# Shaping a minibinder's interface with a thioesterase-like protein

The target is a fluoroacetyl-CoA-specific thioesterase-like domain-containing protein from Desulfarculaceae.

Target sequence: MSQLTPGLKGQLGKLVETADLASAYGNPGVDVLSSMTLMTLLEGSCLRAIEGGLEPGQMTVGARMEMDHLAPTPASFTVTATAELLEVKGPKLVFAVSAHDGVEQVARGRHVRFVVEHERFFQGVTQKAAKRSEV

Starting binder sequence: NDAFAENLAQWARDRFYALVYAIIEYYDDDDVDVDLDFDINVYEDDGYLKAKAELNFYLYDEDGDELEYAPLEVIYTRNPYYN

The two are predicted to dock like this:
């Protein structure tokens, strides 16, 4: 049984590098933190919040991301994403998310993830591979 | 149409297909057909750049009756002065 309760918090920081900039995502000359990297970082902070509460064979998949990208961040800054689990309804998990670049808040929003059980499928794939080796 | 929209669509697509697969597994998928429709809309509203990537999916039983419809969404709003 998973130990997912409202109030769980997670945090994830990233040093902004050239590969994280909008210019690396097809926006020439836009040398600030890309929205794609920022959304991925917010998602990661949610995973940090719940990683201790998942049981073996459980994972989560994203279903909704709402993000207000409030301010730009240049390279060499560290952006810290923070998540709090607000609601657990069956497999549905709702998070509040935000990010700060050391100067100001740069993102806020909500993220929804679903707990999924892949045990049967992955066990079936693994068993097929093992049977090939035993023949 | 622009790099941002393509990136948003790919980001959303990667997450949403995993969830749709999990839902199909829940319904014991031998009896369930899935139809998928992906939309992306980038627009300005109230001085802000807004974007919505939406995966619409439809589940049908073996008789062709619809079981479930629920859009999956990434909703993005930003200050118009950056990407």

All structures and binding effects here, however plausible, are computed rather than measured.

## The first helix and the pairing strand

The first mutant changes the starting binder, our initial reference, by Arg15Ala and Glu73Leu. Arg15 forms a salt bridge with target Glu43; Glu73 forms another with target Arg64 and pairs its backbone with target Ala63 and Met65. Following these changes, predicted binding is greatly reduced. No reliable bound structure emerges, plausibly because both charge pairs are gone.

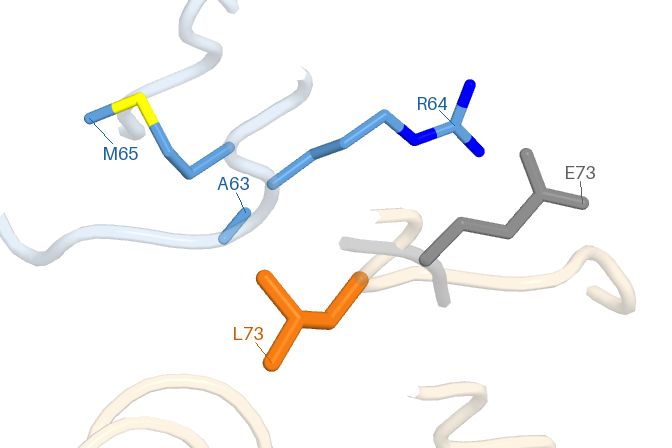
Binder change Glu73Leu, with the old side chain gray, the new one orange, and target Ala63, Arg64 and Met65 blue. Dashes in these pictures mark polar contacts in a single prediction; only those that persist from model to model count as bonds in the text.

Phe16Tyr and Arg78Glu replace binder residues resting on target Ala63 and His69, respectively. This mutant is predicted to bind far more loosely. Its placement is uncertain, so contacts cannot tell us whether the added hydroxyl or the reversed charge matters more.

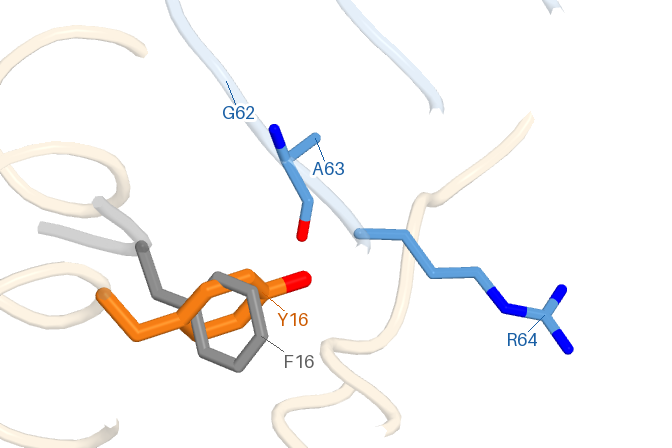
Phe16Tyr beside target Gly62, Ala63 and Arg64.

Thr77Asp alters a binder strand residue whose backbone pairs with target Met67 and His69. With this change, the binder is expected to bind much less tightly. No convincing complex forms. Threonine's branched side chain favors an extended strand, and the pairing may depend on that support.

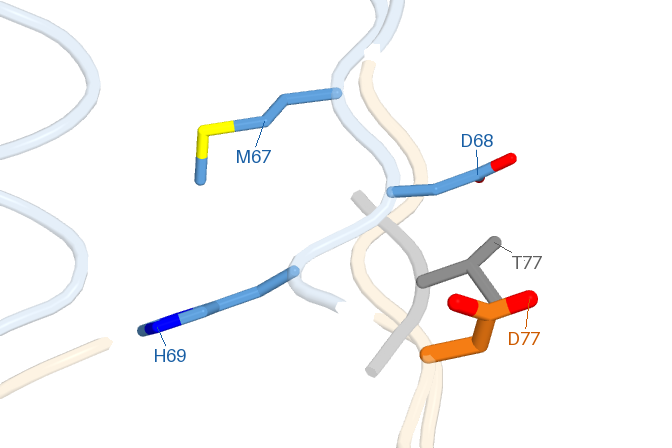
Thr77Asp laid onto the reference pose, with target Met67, Asp68 and His69.

Phe4Leu, Glu73Lys and Arg78Asn change the binder's partners for target Met36, Arg64 and His69, respectively. The mutant loses much of its predicted affinity and has no clear docking position. Lysine may repel target Arg64, although the other changes could contribute.

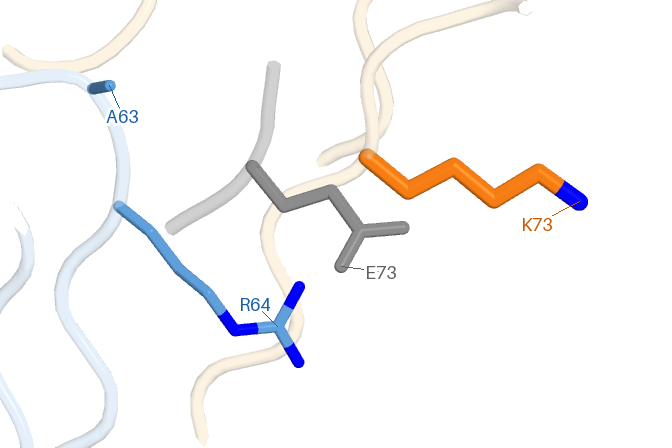
Glu73Lys overlaid on the reference pose, with target Ala63 and Arg64.

Tyr76Ser and Tyr82Ser replace two binder rings. Tyr76 lies against target Ser35, Met67 and His69, hydrogen-bonding to the serine and histidine, while Tyr82 covers target His69 through Pro72. Predicted affinity goes down sharply, and the binding mode becomes unclear. Serine keeps a hydroxyl but probably lacks the reach and surface to stand in for these rings.

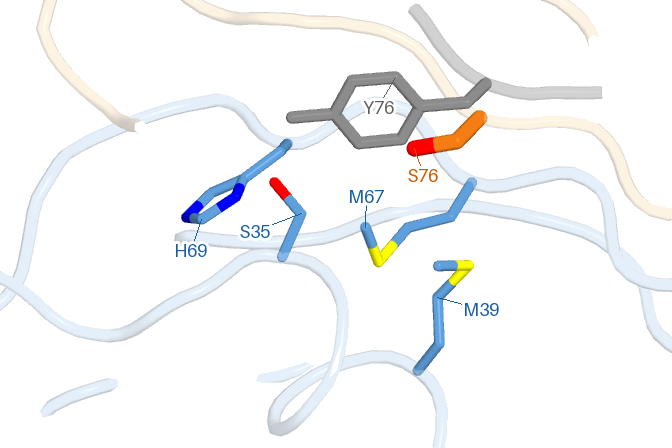
Tyr76Ser among target Ser35, Met39, Met67 and His69.

Thr77Lys puts a positive charge where the binder pairs with target Met67 and His69. The predicted consequence is that binding worsens greatly, again without a dependable structure. Since either charge harms this reference, losing threonine's strand preference seems likelier than simple repulsion.

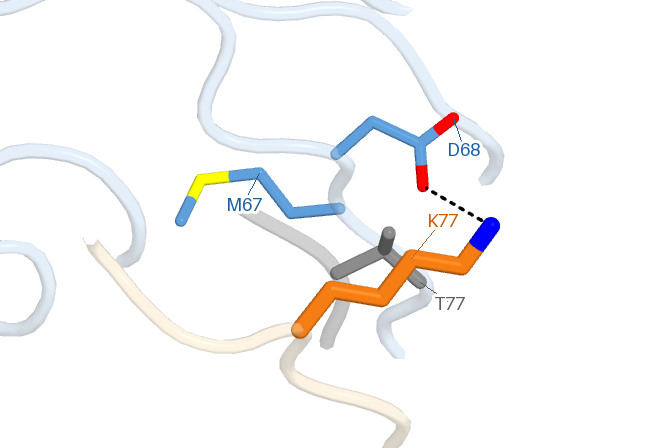
Thr77Lys beside target Met67 and Asp68.

Ile23Phe changes a binder helix residue with no lasting target contact, while Arg78Gly removes a side chain lying on target His69. Following these changes, predicted binding is greatly enhanced, and this mutant becomes the reference.

Phe23 still makes no stable contact, and Gly78 only grazes target His69. Binder Tyr76 and Asn79 lose their hydrogen bonds to that histidine, while binder Asn83 gains one to target Ser35. Glycine may let the tail resettle, or phenylalanine may firm up the binder's fold; their effects cannot be separated.

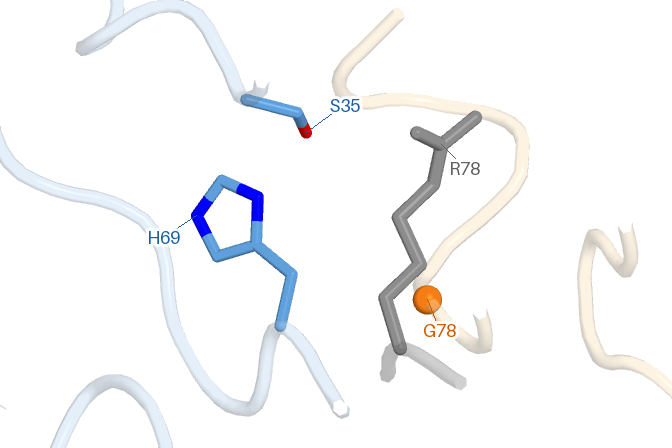
Arg78Gly with target Ser35 and His69.

## The helix end and the surrounding contacts

Next come Glu25Gly, Tyr26Gln and Asp29Pro. Of these binder residues, only Glu25 steadily touches the target, at its Arg120, Gln123 and Gly124. The mutant is predicted to bind more tightly and becomes the reference.

Gly25 makes little contact, but Gln26 hydrogen-bonds to target Arg120 and Pro29 rests on target Gln127. Binder Tyr21 gains contacts with target Phe121, Val125 and Lys128, while binder Ala18 and Leu19 lose some packing. Together, the changes may reseat the binder's helix against the target's.

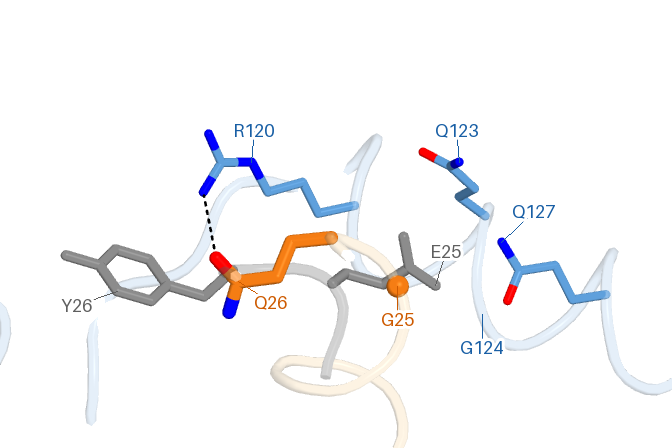
Glu25Gly and Tyr26Gln facing target Arg120, Gln123, Gly124 and Gln127.

Glu73Arg, Tyr76Val and Asn79Asp alter the binder's salt bridge to target Arg64, its ring against target Ser35, Met67 and His69, and a light touch on that histidine. With these changes, the binder is expected to bind much less tightly.

Arg73 keeps the backbone pairing but sits near the like charge of target Arg64. Val76 touches target Met39 instead of the ring's partners, and Asp79 has no steady partner. Repulsion and the missing ring are both plausible costs.

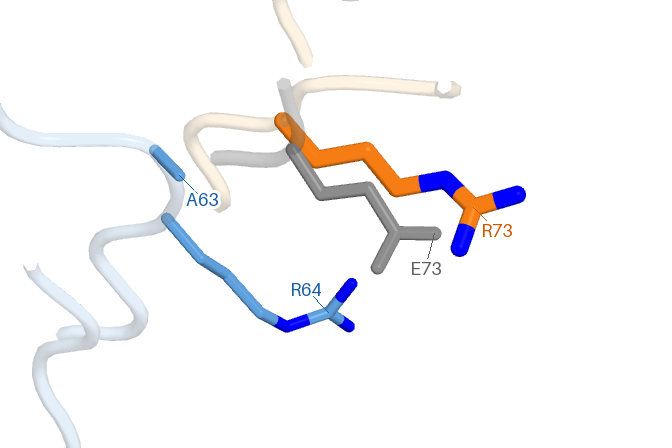
Glu73Arg beside target Ala63 and Arg64.

Another mutant combines Tyr21Phe, Thr77Ser and Tyr82Met. Binder Tyr21 hydrogen-bonds to target Lys128, Thr77 pairs with the target strand, and Tyr82 touches target Ala71 and Pro72. This variant loses predicted affinity. Phe21 keeps the ring's packing but lacks the hydrogen bond, Ser77 stays paired, and Met82 meets target His69, Ala71 and Pro72. The missing hydroxyl at position 21 may matter, but its effect is not isolated.

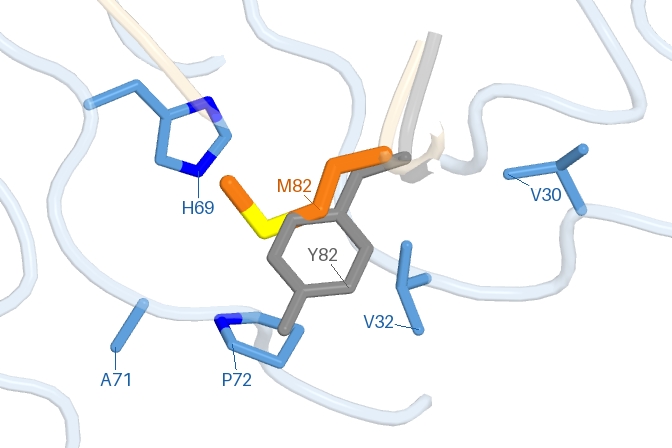
Tyr82Met near target Val30, Val32, His69, Ala71 and Pro72.

Phe4Tyr, Ala18Tyr and Asn79Ser come together. Binder Phe4 rests on target Met36, Ala18 skims target Val61 and Phe121, and Asn79 brushes target His69. Predicted affinity goes down steeply, leaving no trustworthy bound arrangement. Crowding by the much larger Tyr18 is one possible cause.

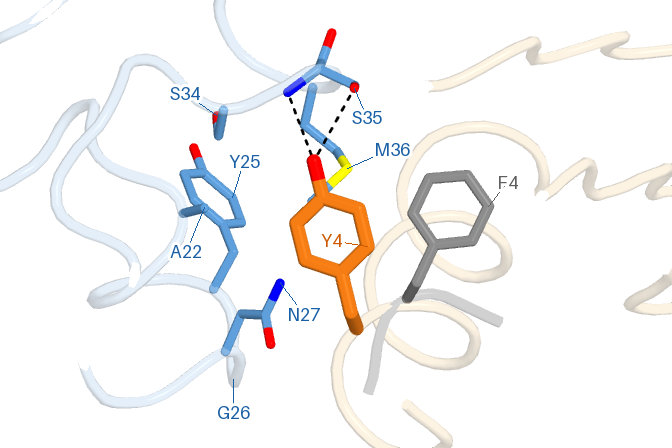
Phe4Tyr with nearby target residues, including Tyr25, Gly26 and Met36.

## The strand edge and the loops

Leu72Tyr changes a binder strand residue that sits on target Ala63. The predicted consequence is that binding improves, making this mutant the reference. Tyr72 covers both Gly62 and Ala63 of the target. With so little side chain, these residues probably offer a flat patch that suits a broad ring.

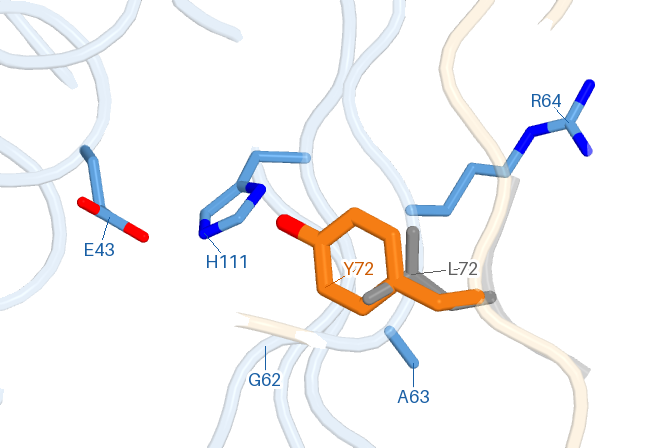
Leu72Tyr with target Glu43, Gly62, Ala63, Arg64 and His111.

Asp31Asn alters a binder loop residue without a steady target partner, and Thr77Lys revisits the pairing with target Met67 and His69. Following these changes, predicted binding is reduced. Asn31 remains unengaged, while Lys77 keeps the pairing and touches target Asp68. These contacts do not explain the loss, though threonine's strand preference may again matter.

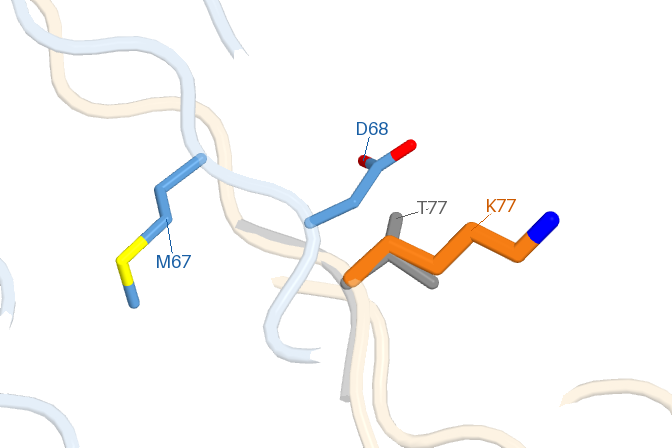
Thr77Lys next to target Met67 and Asp68.

Ile75Leu reshapes a binder residue that pairs with target Met65 and Met67 and leans on target Glu66. The mutant is predicted to bind about as well as the reference, which is retained. Leucine makes the same contacts, suggesting that either branching pattern fits here.

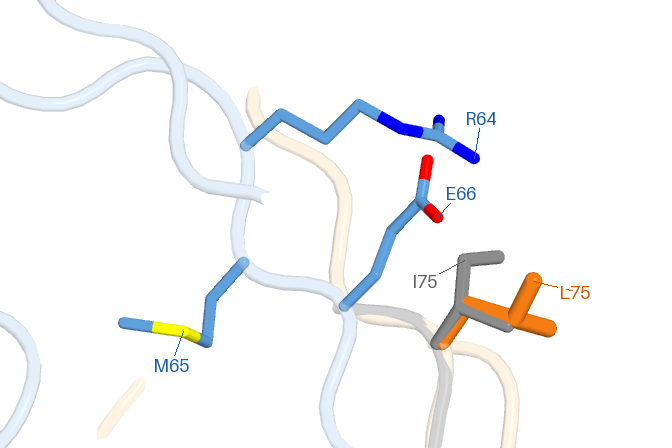
Ile75Leu beside target Arg64, Met65 and Glu66.

Tyr27Gln and Tyr82Ile replace rings in the binder's loops. Tyr27 just reaches target Gln127, while Tyr82 lies on target His69, Ala71 and Pro72. With both changes, the binder is expected to bind far less tightly. Both new residues keep the same partners, so the contacts offer no clear explanation.

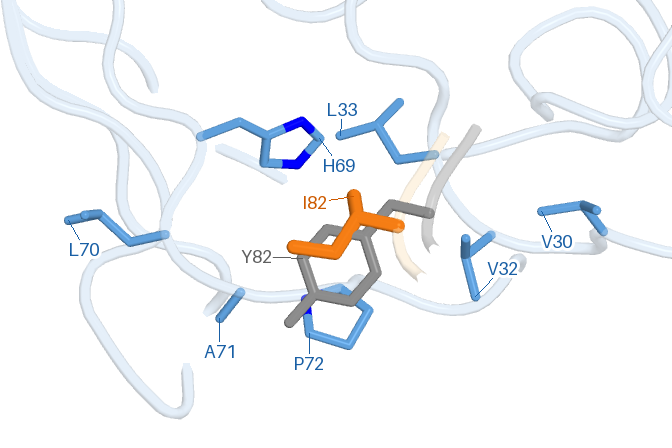
Tyr82Ile with nearby target residues, including His69, Ala71 and Pro72.

Pro71Glu joins Ile75Leu and Thr77Lys in one mutant. Binder Pro71 grazes target Ala63, and the other two residues pair with the target strand. The variant roughly keeps its predicted affinity, and the reference stands. The pairing persists, Lys77 touches target Asp68, and binder Tyr72 gains contact with target Arg64. Lysine is thus tolerated in this combination, perhaps because replacing proline eases the strand's geometry.

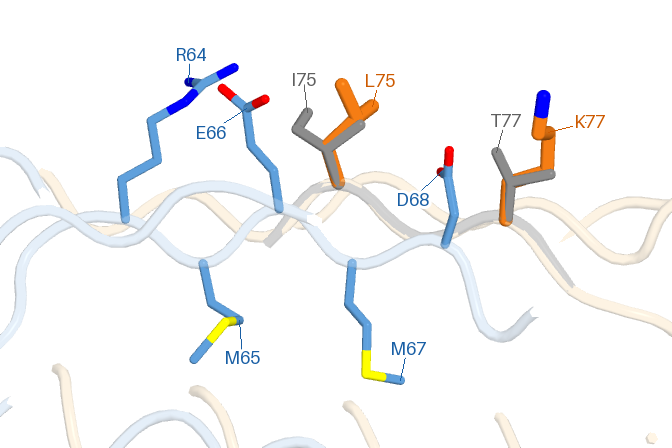
Ile75Leu and Thr77Lys along target Arg64 through Asp68.

Tyr27Gln alone replaces the binder ring that brushes target Gln127. Predicted affinity goes down. The backbone of Gln27 hydrogen-bonds to target Gln127 and some packing appears elsewhere, but binder Asn83 loses its backbone hydrogen bond to target Asn27. The tyrosine may help shape its loop. The larger loss when Tyr82Ile accompanies this change suggests that isoleucine carries its own cost.

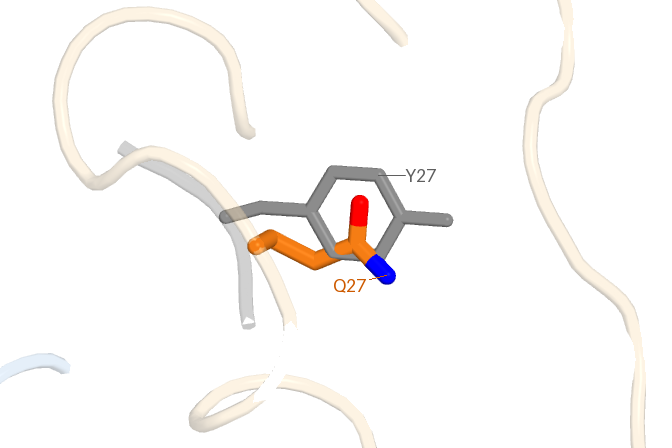
Tyr27Gln, with no target residue close enough to be drawn.

## What this target wants from a binder

The best design carries Ile23Phe, Glu25Gly, Tyr26Gln, Asp29Pro, Leu72Tyr and Arg78Gly, and is predicted to bind far better than the start.

Its sequence: NDAFAENLAQWARDRFYALVYAFIGQYDPDDVDVDLDFDINVYEDDGYLKAKAELNFYLYDEDGDELEYAPYEVIYTGNPYYN

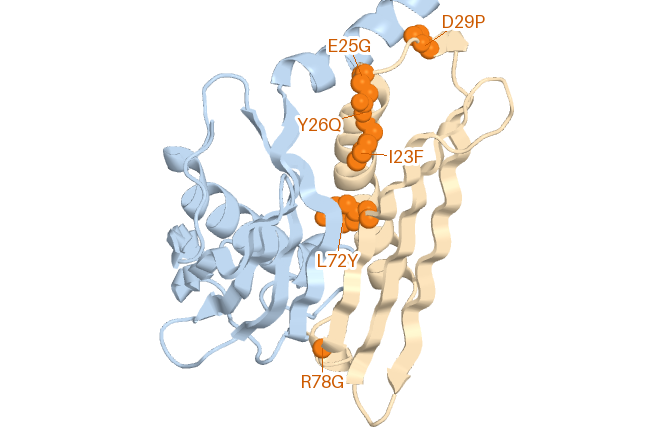
The whole final complex, with the target pale blue, the binder pale orange and the changed side chains as orange spheres.

The predictions favor a binder strand paired with target Ala63 through His69. Along it, they favor tyrosine at 72 over the flat patch, glutamate at 73 opposite target Arg64, isoleucine or leucine at 75, tyrosine at 76 and threonine at 77, followed by tyrosine at 82 in the tail.

On the binder's helix, the favored design keeps hydrophobic Phe4, Leu8 and Trp11 against target Met36, positive Arg15 opposite target Glu43, and Tyr21 within hydrogen-bonding reach of target Lys128, though none is tested alone. Binder Phe23 with Gly78, and Gly25 with Gln26 and Pro29, are supported only as groups.

The predictions generally disfavor mutants that put a positive charge at binder position 73, either charge at 77, or a nonaromatic residue at 27, 76 or 82.